Biochemist: The site on our target, 30S ribosomal protein S17 from the DPANN group, is mostly strands, where greasy side chains mingle with charged ones and backbone groups lie open. How does a helical minibinder cover the grease while satisfying the polar groups?

The target sequence is: METKYIPRGSFLVGKITKMKSAKTAVVEREIVHFVKKYERYKKVKSRIVVHIPDEIKVEVGDIVRIGETRKISKTKNFIIVSKVKGDSE

The starting binder is: MDDEDYLTAAEFLKILISEIEEFKKRNPQAAPIADKIIEFVKSGFYSYEEAEELIEYVIENGKDLSDDDFITLIHMAQDIKVLAEIAEEED

The predicted pose of the binder on its target:
């Protein structure tokens, strides 16, 4: 996989809370984001739908690293980069 | 109240350190990693790359922790990275 479209500021770690399909998972994380209207930071819980590459095996509960990439589908533009901790040890 | 939920960078970092210290009290087995994060924050502003190195440190050194403890430390380190990322992108 070439990194022609390098993720910028979207490289995060989160926990898989749902397997939507063999190639799609939901990753939940807490993030801080900058609210430009108030020029302030706010911590929020976020859920992101991510693509599962064929070479990476994951299940609900696994902690994974995700990165933004080219749109894989109309609603999916993040991909699992690696598993960092999980029950499959 | 929405206005009270919003924080400056300095306010956020102060709360983060307090949360890390409370985490450390409840999880003495994670104290070395928590202290690393505290020292990182107290030493000043960081580049995006340095903040990513902190996250990698947690990943490499936190594998013996419970999943709950591990993700908690990861979130703390990720918050630092987000602040560094925004500083680089805003100005």
């Amino acid at each position: 996989m070439e990194t022609k479209y390098i993720p910028r500021g979207s490289f995060l770690v989160g926990k898989i809370t749902k397997m939507k399909s063999a190639k799609t998972a939901v990753v939940e994380r807490e993030i801080v984001h900058f609210v430009k209207k108030y020029e302030r930071y706010k911590k929020v819980k976020s859920r992101i739908v991510v693509h599962i590459p064929d070479e990476i095996k994951v299940e609900v509960g696994d902690i994974v690293r995700i990165g933004e990439t080219r749109k894989i589908s109309k609603t999916k533009n993040f991909i699992i980069v690696s598993k960092v901790k999980g029950d499959s040890e | 109240m929405d206005d009270e939920d919003y924080l400056t960078a300095a306010e956020f970092l102060k709360i983060l350190i307090s949360e890390i210290e409370e985490f450390k009290k409840r999880n003495p087995q994670a104290a070395p990693i928590a202290d690393k994060i505290i020292e990182f924050v107290k030493s000043g502003f960081y580049s995006y790359e340095e903040a990513e190195e902190l996250i990698e440190y947690v990943i490499e050194n936190g594998k013996d922790l419970s999943d709950d403890d591990f993700i908690t430390l990861i979130h703390m380190a990720q918050d630092i990275k987000v602040l560094a990322e925004i500083a680089e992108e805003e100005d």

Structural biologist: We can take it edit by edit. All structures and outcomes here are model predictions, untested by experiment.

Biochemist: Start with E52D, F70L and I86V. In the binder's third helix, Glu52 touches target Phe11. In its fourth, Phe70 lies against target Ile63, Val84 and Lys85, and Ile86 against target Phe34 and Tyr41.

Structural biologist: The variant is predicted to be neutral, so the parent sequence stays. Asp52 only grazes target Gly9, Leu70 loses target Val84, and Val86 keeps its partners. New contacts elsewhere may offset the trimming.

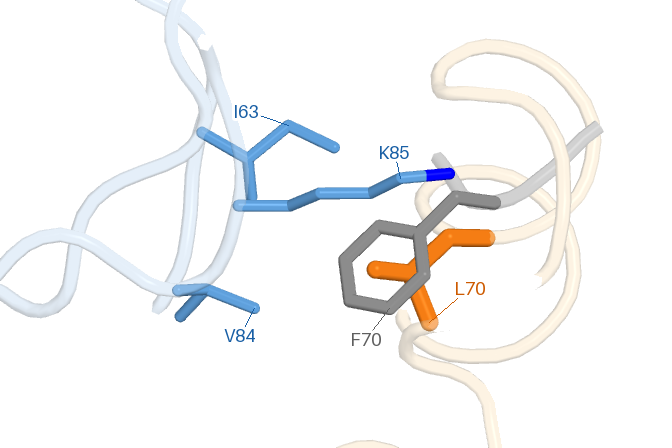
F70L beside target Ile63, Val84 and Lys85, with the old side chain gray, the new one orange and target residues blue. In every panel, a dashed line is a polar contact in that particular model; the text goes by what most predictions agree on, which may be fewer bonds.

Biochemist: What about E89L? Binder Glu89, late in the fourth helix, has no stable partner on the target.

Structural biologist: The calculation is indifferent, and the edit is dropped. Leucine finds no lasting contact either.

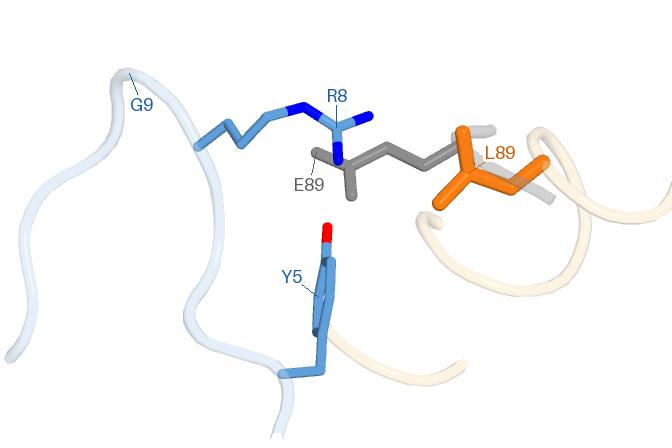
E89L with target Tyr5, Arg8 and Gly9.

Biochemist: Take I71M with E85P, both in that helix. Binder Ile71 rests on target Gly14 and Ile63, while binder Glu85 makes no persistent contact.

Structural biologist: This pair is favored by the calculation and becomes the parent sequence. Met71 keeps the same partners, and its flexible chain may fit better over the glycine. Proline, still without a partner, could alter the helix end. Binder Phe12 gains target Tyr41 and Lys42, but neither edit can be credited separately.

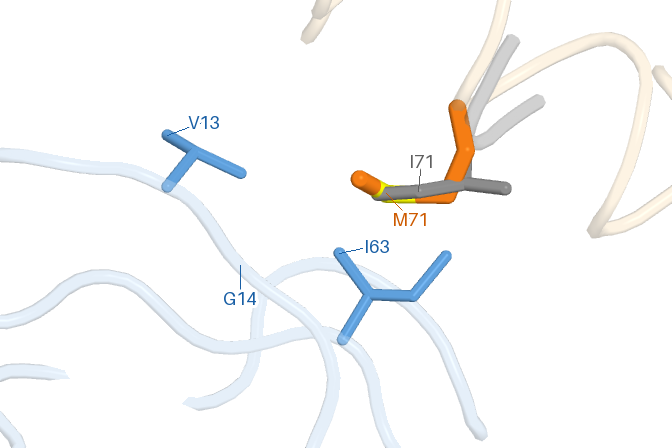
I71M with target Val13, Gly14 and Ile63.

Biochemist: And D79M? Binder Asp79, in the fourth helix, touches target Val32 and forms a salt bridge with target Lys43.

Structural biologist: It is predicted to be neutral and is not kept. Methionine spreads across target Glu30, Ile31, Val32 and Lys43, perhaps repaying the lost salt bridge with nonpolar contact.

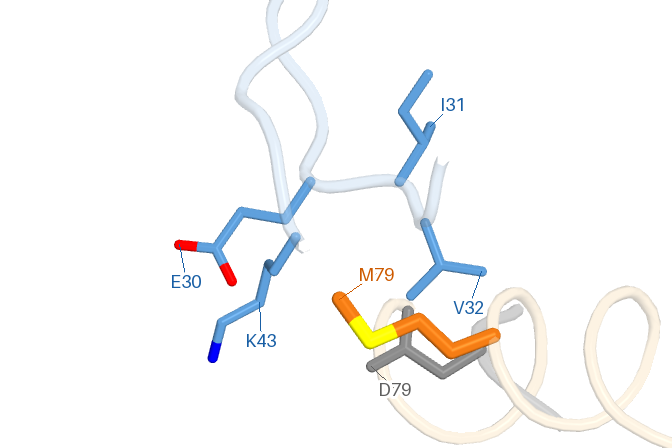
D79M with target Glu30, Ile31, Val32 and Lys43.

Biochemist: Suppose D79M comes with L7Y and D67S. Binder Leu7, in the opening loop, shares a backbone hydrogen bond with target Tyr41. Binder Asp67, early in the fourth helix, touches target Ile63 and pairs with target Lys85.

Structural biologist: That combination is predicted to be beneficial, and all three edits enter the parent sequence. Tyr7 keeps the backbone bond, Ser67 hydrogen-bonds to the backbone of target Asp87, and Met79 covers target Val32 and Lys43. Binder Asp68 also pairs with target Lys15. Serine may relieve repulsion from target Asp87; since D79M alone made little difference, the gain probably needs at least one of the other edits.

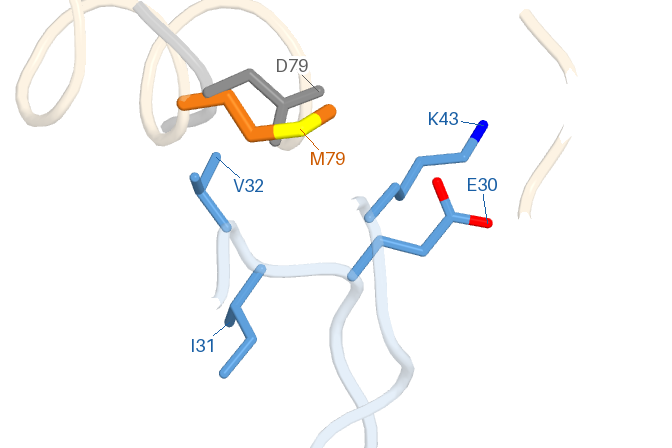
D79M in the combined variant, with target Glu30, Ile31, Val32 and Lys43.

Biochemist: How about S67H and Q78R? Binder Ser67 has that bond to target Asp87, and Gln78, further along the helix, bonds to the backbone of target Val13.

Structural biologist: They are strongly disfavored by the calculation. No reliable binding arrangement emerges, so I can't describe new contacts. Larger side chains might not fit where these polar residues meet the backbone, but either edit could be responsible.

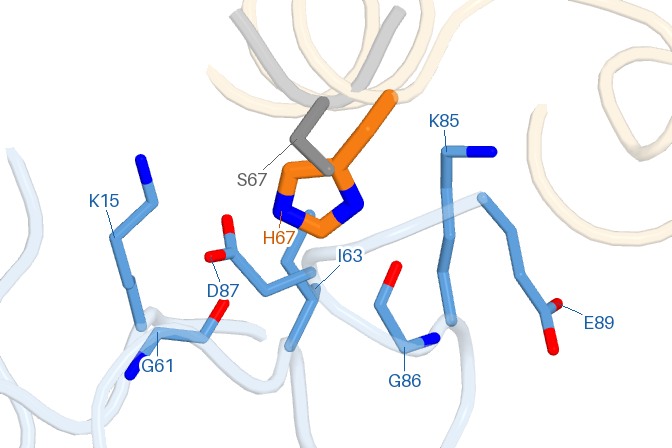
S67H, with the variant laid onto the parent's pose, near target Lys15, Ile63, Lys85 and Asp87.

Biochemist: Consider E56Q, K63I and H75R. Binder Glu56, in the third helix, pairs with target Arg65, and binder Lys63, in the following loop, bonds through its backbone to target Lys85. Binder His75, in the fourth helix, touches target Arg29 and Glu30, bonding to the latter's backbone.

Structural biologist: The set is predicted to be highly deleterious. Gln56 reduces the salt bridge to a hydrogen bond, while Ile63 keeps its backbone bond and leans on target Lys85. Arg75 forms a salt bridge with target Glu30 but gives up the backbone bond. The new ion pair may not repay those losses.

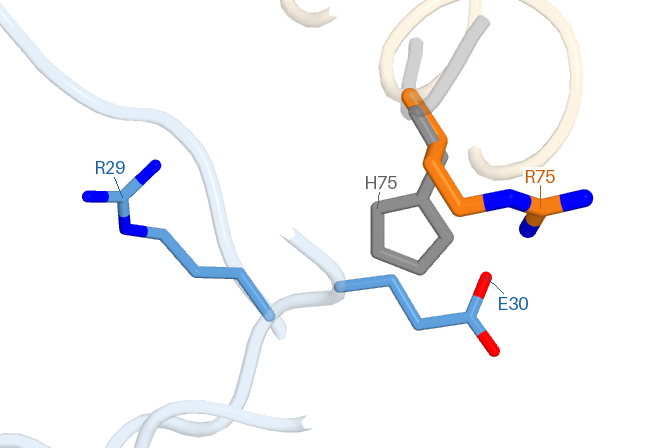
H75R with target Arg29 and Glu30.

Biochemist: What does L83I do? Binder Leu83, in the fourth helix, sits against target Val32 and Tyr41.

Structural biologist: The calculation disfavors it. Isoleucine touches the same residues, so the contacts don't explain the drop. Branching next to the backbone may suit this helical position less well.

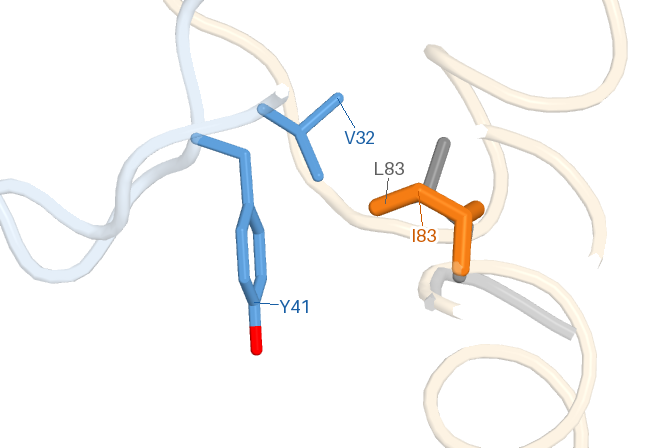
L83I with target Val32 and Tyr41.

Biochemist: Now K63N, F70L and L83V. Binder Lys63 bonds to target Lys85, Phe70 covers target Ile63, Val84 and Lys85, and Leu83 meets target Val32 and Tyr41.

Structural biologist: Here the predicted effect is severely deleterious. Asn63 and Val83 keep their partners, Leu70 loses target Val84, and binder Phe12 leaves target Tyr41 and Lys42. F70L was tolerated in an earlier combination, so I suspect valine, branched like isoleucine, though nothing isolates it.

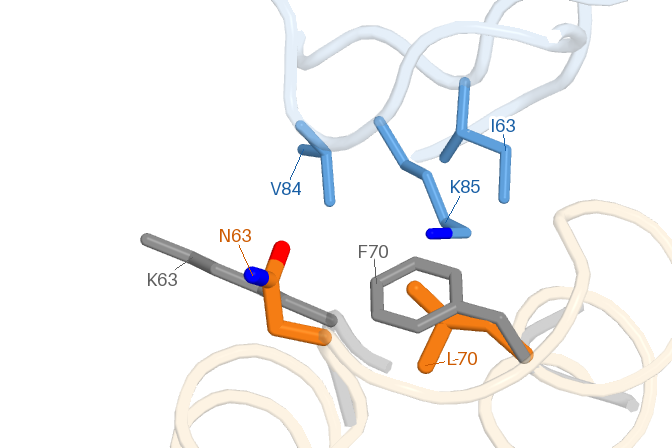
F70L and K63N with target Ile63, Val84 and Lys85.

Biochemist: And I20V? Binder Ile20, in the first helix, has no regular contact with the target.

Structural biologist: It comes out neutral in the prediction, leaving the parent sequence unchanged. Valine also stays clear of the target.

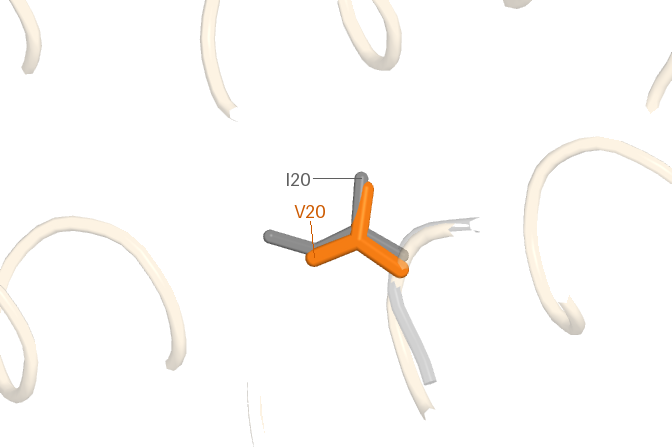
I20V, with no target residue close enough to draw.

Biochemist: Next come Y7F, Y48F and L65I. Binder Tyr7 and the loop residue Leu65 make backbone bonds to target Tyr41 and Lys85, respectively. Binder Tyr48, in the third helix, touches and hydrogen-bonds to target Ser10.

Structural biologist: The variant is disfavored by the calculation. Both backbone bonds survive, but Phe48, lacking a hydroxyl, only rests against target Ser10, and binder Ser67 loses its bond to target Asp87. Either loss might contribute.

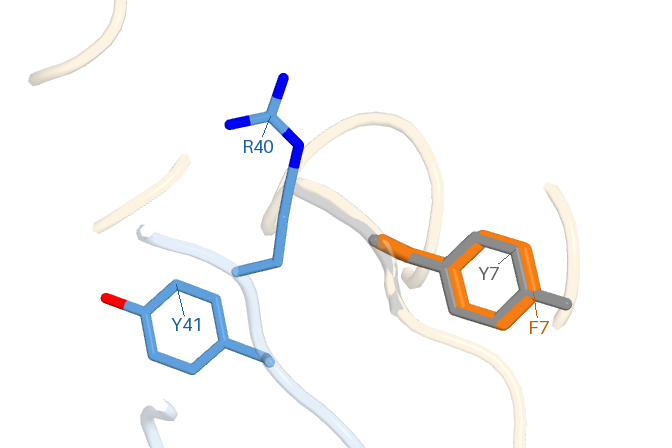
Y7F with target Arg40 and Tyr41.

Biochemist: What about L65M alone, where binder Leu65 offers its backbone to target Lys85?

Structural biologist: That is predicted to be neutral and isn't adopted. Methionine preserves the bond and the position's nonpolar character.

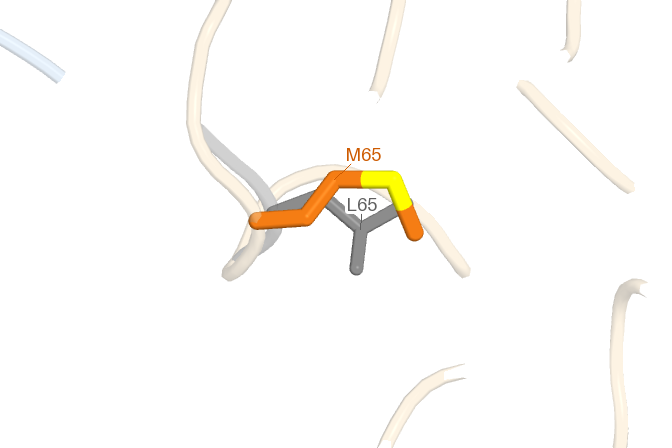
L65M, with no target residue near enough to show.

Biochemist: Then Y6F with I59L? Binder Tyr6, in the opening loop, nestles among target Val35, Tyr38, Arg40 and Lys42. Binder Ile59, in the third helix, touches target Val84.

Structural biologist: The calculation shows no real preference, so the parent sequence stands. Phe6 keeps those neighbors, suggesting the hydroxyl is dispensable, and Leu59 adds target Val13 without evident benefit.

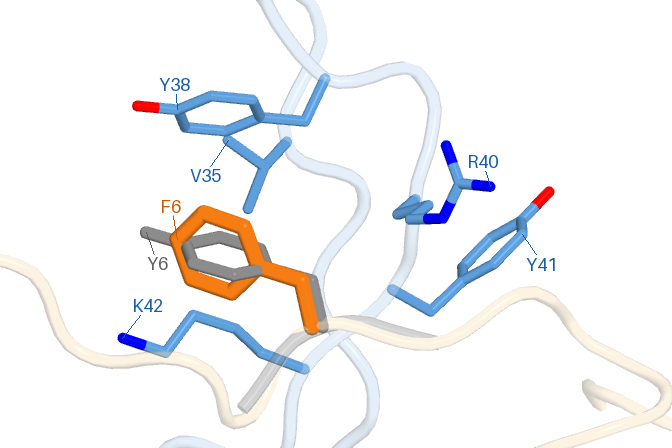
Y6F with target Val35, Tyr38, Arg40, Tyr41 and Lys42.

Biochemist: Take Y7W, F70M and L83K. Binder Tyr7 bonds to the backbone of target Tyr41, Phe70 spans target Ile63, Val84 and Lys85, and Leu83 lies on target Val32 and Tyr41.

Structural biologist: Together they are heavily disfavored by the calculation. Trp7 keeps its bond, Met70 misses target Val84, and Lys83 has no lasting contact. Binder Gln78 also loses its bond to target Val13. A charge facing that nonpolar patch is a plausible cause, though not an isolated one.

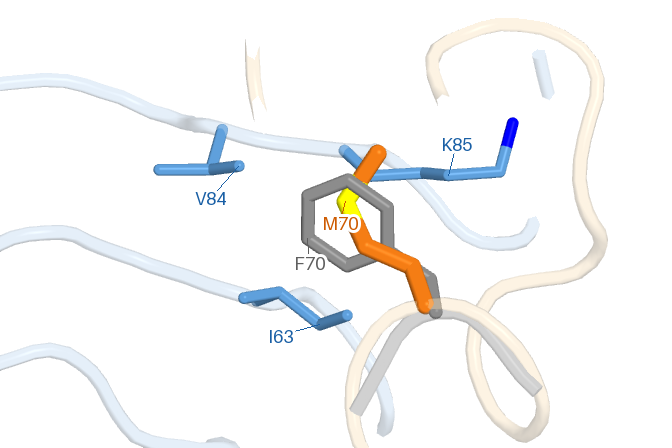
F70M with target Ile63, Val84 and Lys85.

Biochemist: And L65K, again replacing the binder leucine whose backbone bonds to target Lys85?

Structural biologist: It is predicted to be deleterious. That bond persists, but binder Ser67 lets go of target Asp87. With methionine tolerated and isoleucine part of a disfavored variant, this loop may need a nonpolar side chain unbranched near the backbone to hold its shape.

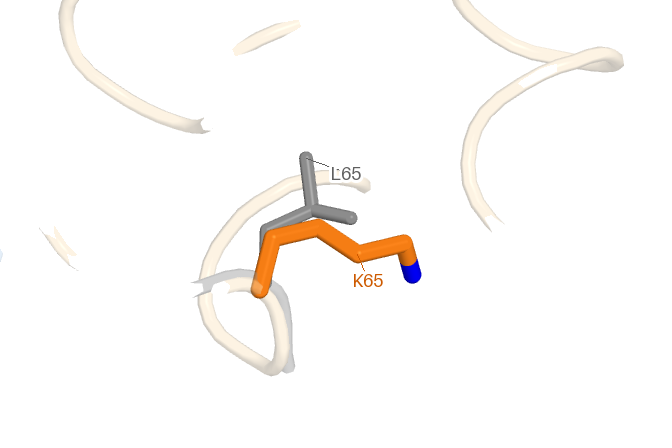
L65K, with no target residue within drawing range.

Biochemist: What of H75N? Binder His75 touches target Arg29 and Glu30 and bonds to the glutamate's backbone.

Structural biologist: The calculation favors it, and it joins the parent sequence. Asn75 leaves target Arg29 but keeps the backbone bond that arginine lost. Binder Gln78 now also presses on target Val13, and Met79 reaches target Ile31, so the smaller amide may let the helix settle closer.

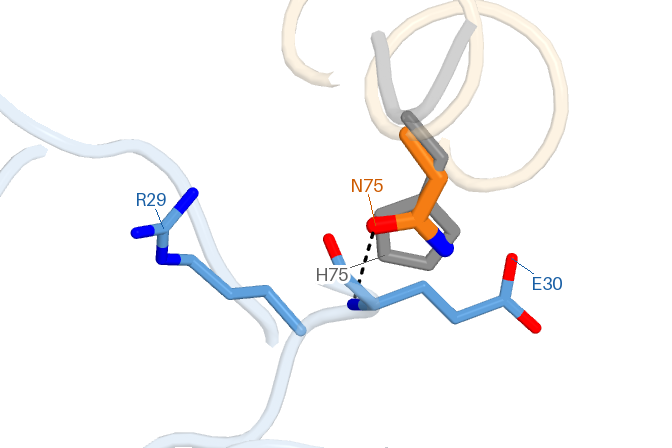
H75N with target Arg29 and Glu30.

Biochemist: Which design is best overall?

Structural biologist: That one, carrying L7Y, D67S, I71M, H75N, D79M and E85P. It is strongly favored over the start, with a confidently predicted interface.

Its sequence is: MDDEDYYTAAEFLKILISEIEEFKKRNPQAAPIADKIIEFVKSGFYSYEEAEELIEYVIENGKDLSSDDFMTLINMAQMIKVLAPIAEEED

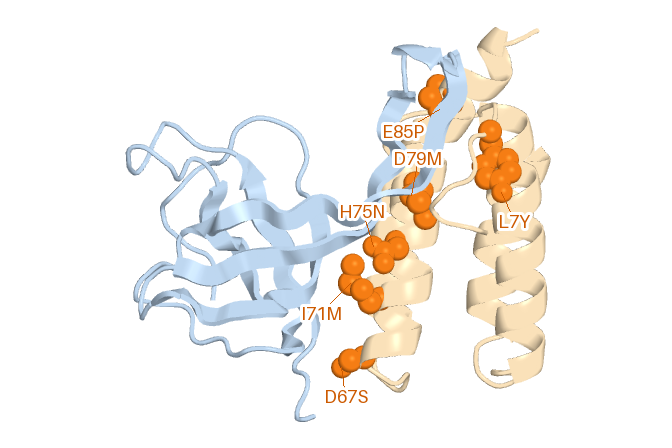
The final complex, with the target pale blue, the binder pale orange and side chains that differ from the start as orange spheres.

Biochemist: So what does this target want from a binder?

Structural biologist: The predictions favor a fourth helix that lays nonpolar side chains across the strands: binder Phe70 and Met71 around target Ile63, Ile74 on target Val13, and Met79 and Leu83 on target Val32. Between them, they favor amides at binder positions 75 and 78, bonding to the backbone of target Glu30 and Val13.

At the edges, the favored design has an aromatic ring at binder position 6, backbone bonds from binder positions 7, 63 and 65, and binder Glu56 and Asp68 opposite target Arg65 and Lys15. The calculation disfavors isoleucine at binder position 83 and lysine at 65. Less certainly, since the edits came in groups, it argues against valine or lysine at 83, histidine at 67, and arginine at 75 or 78.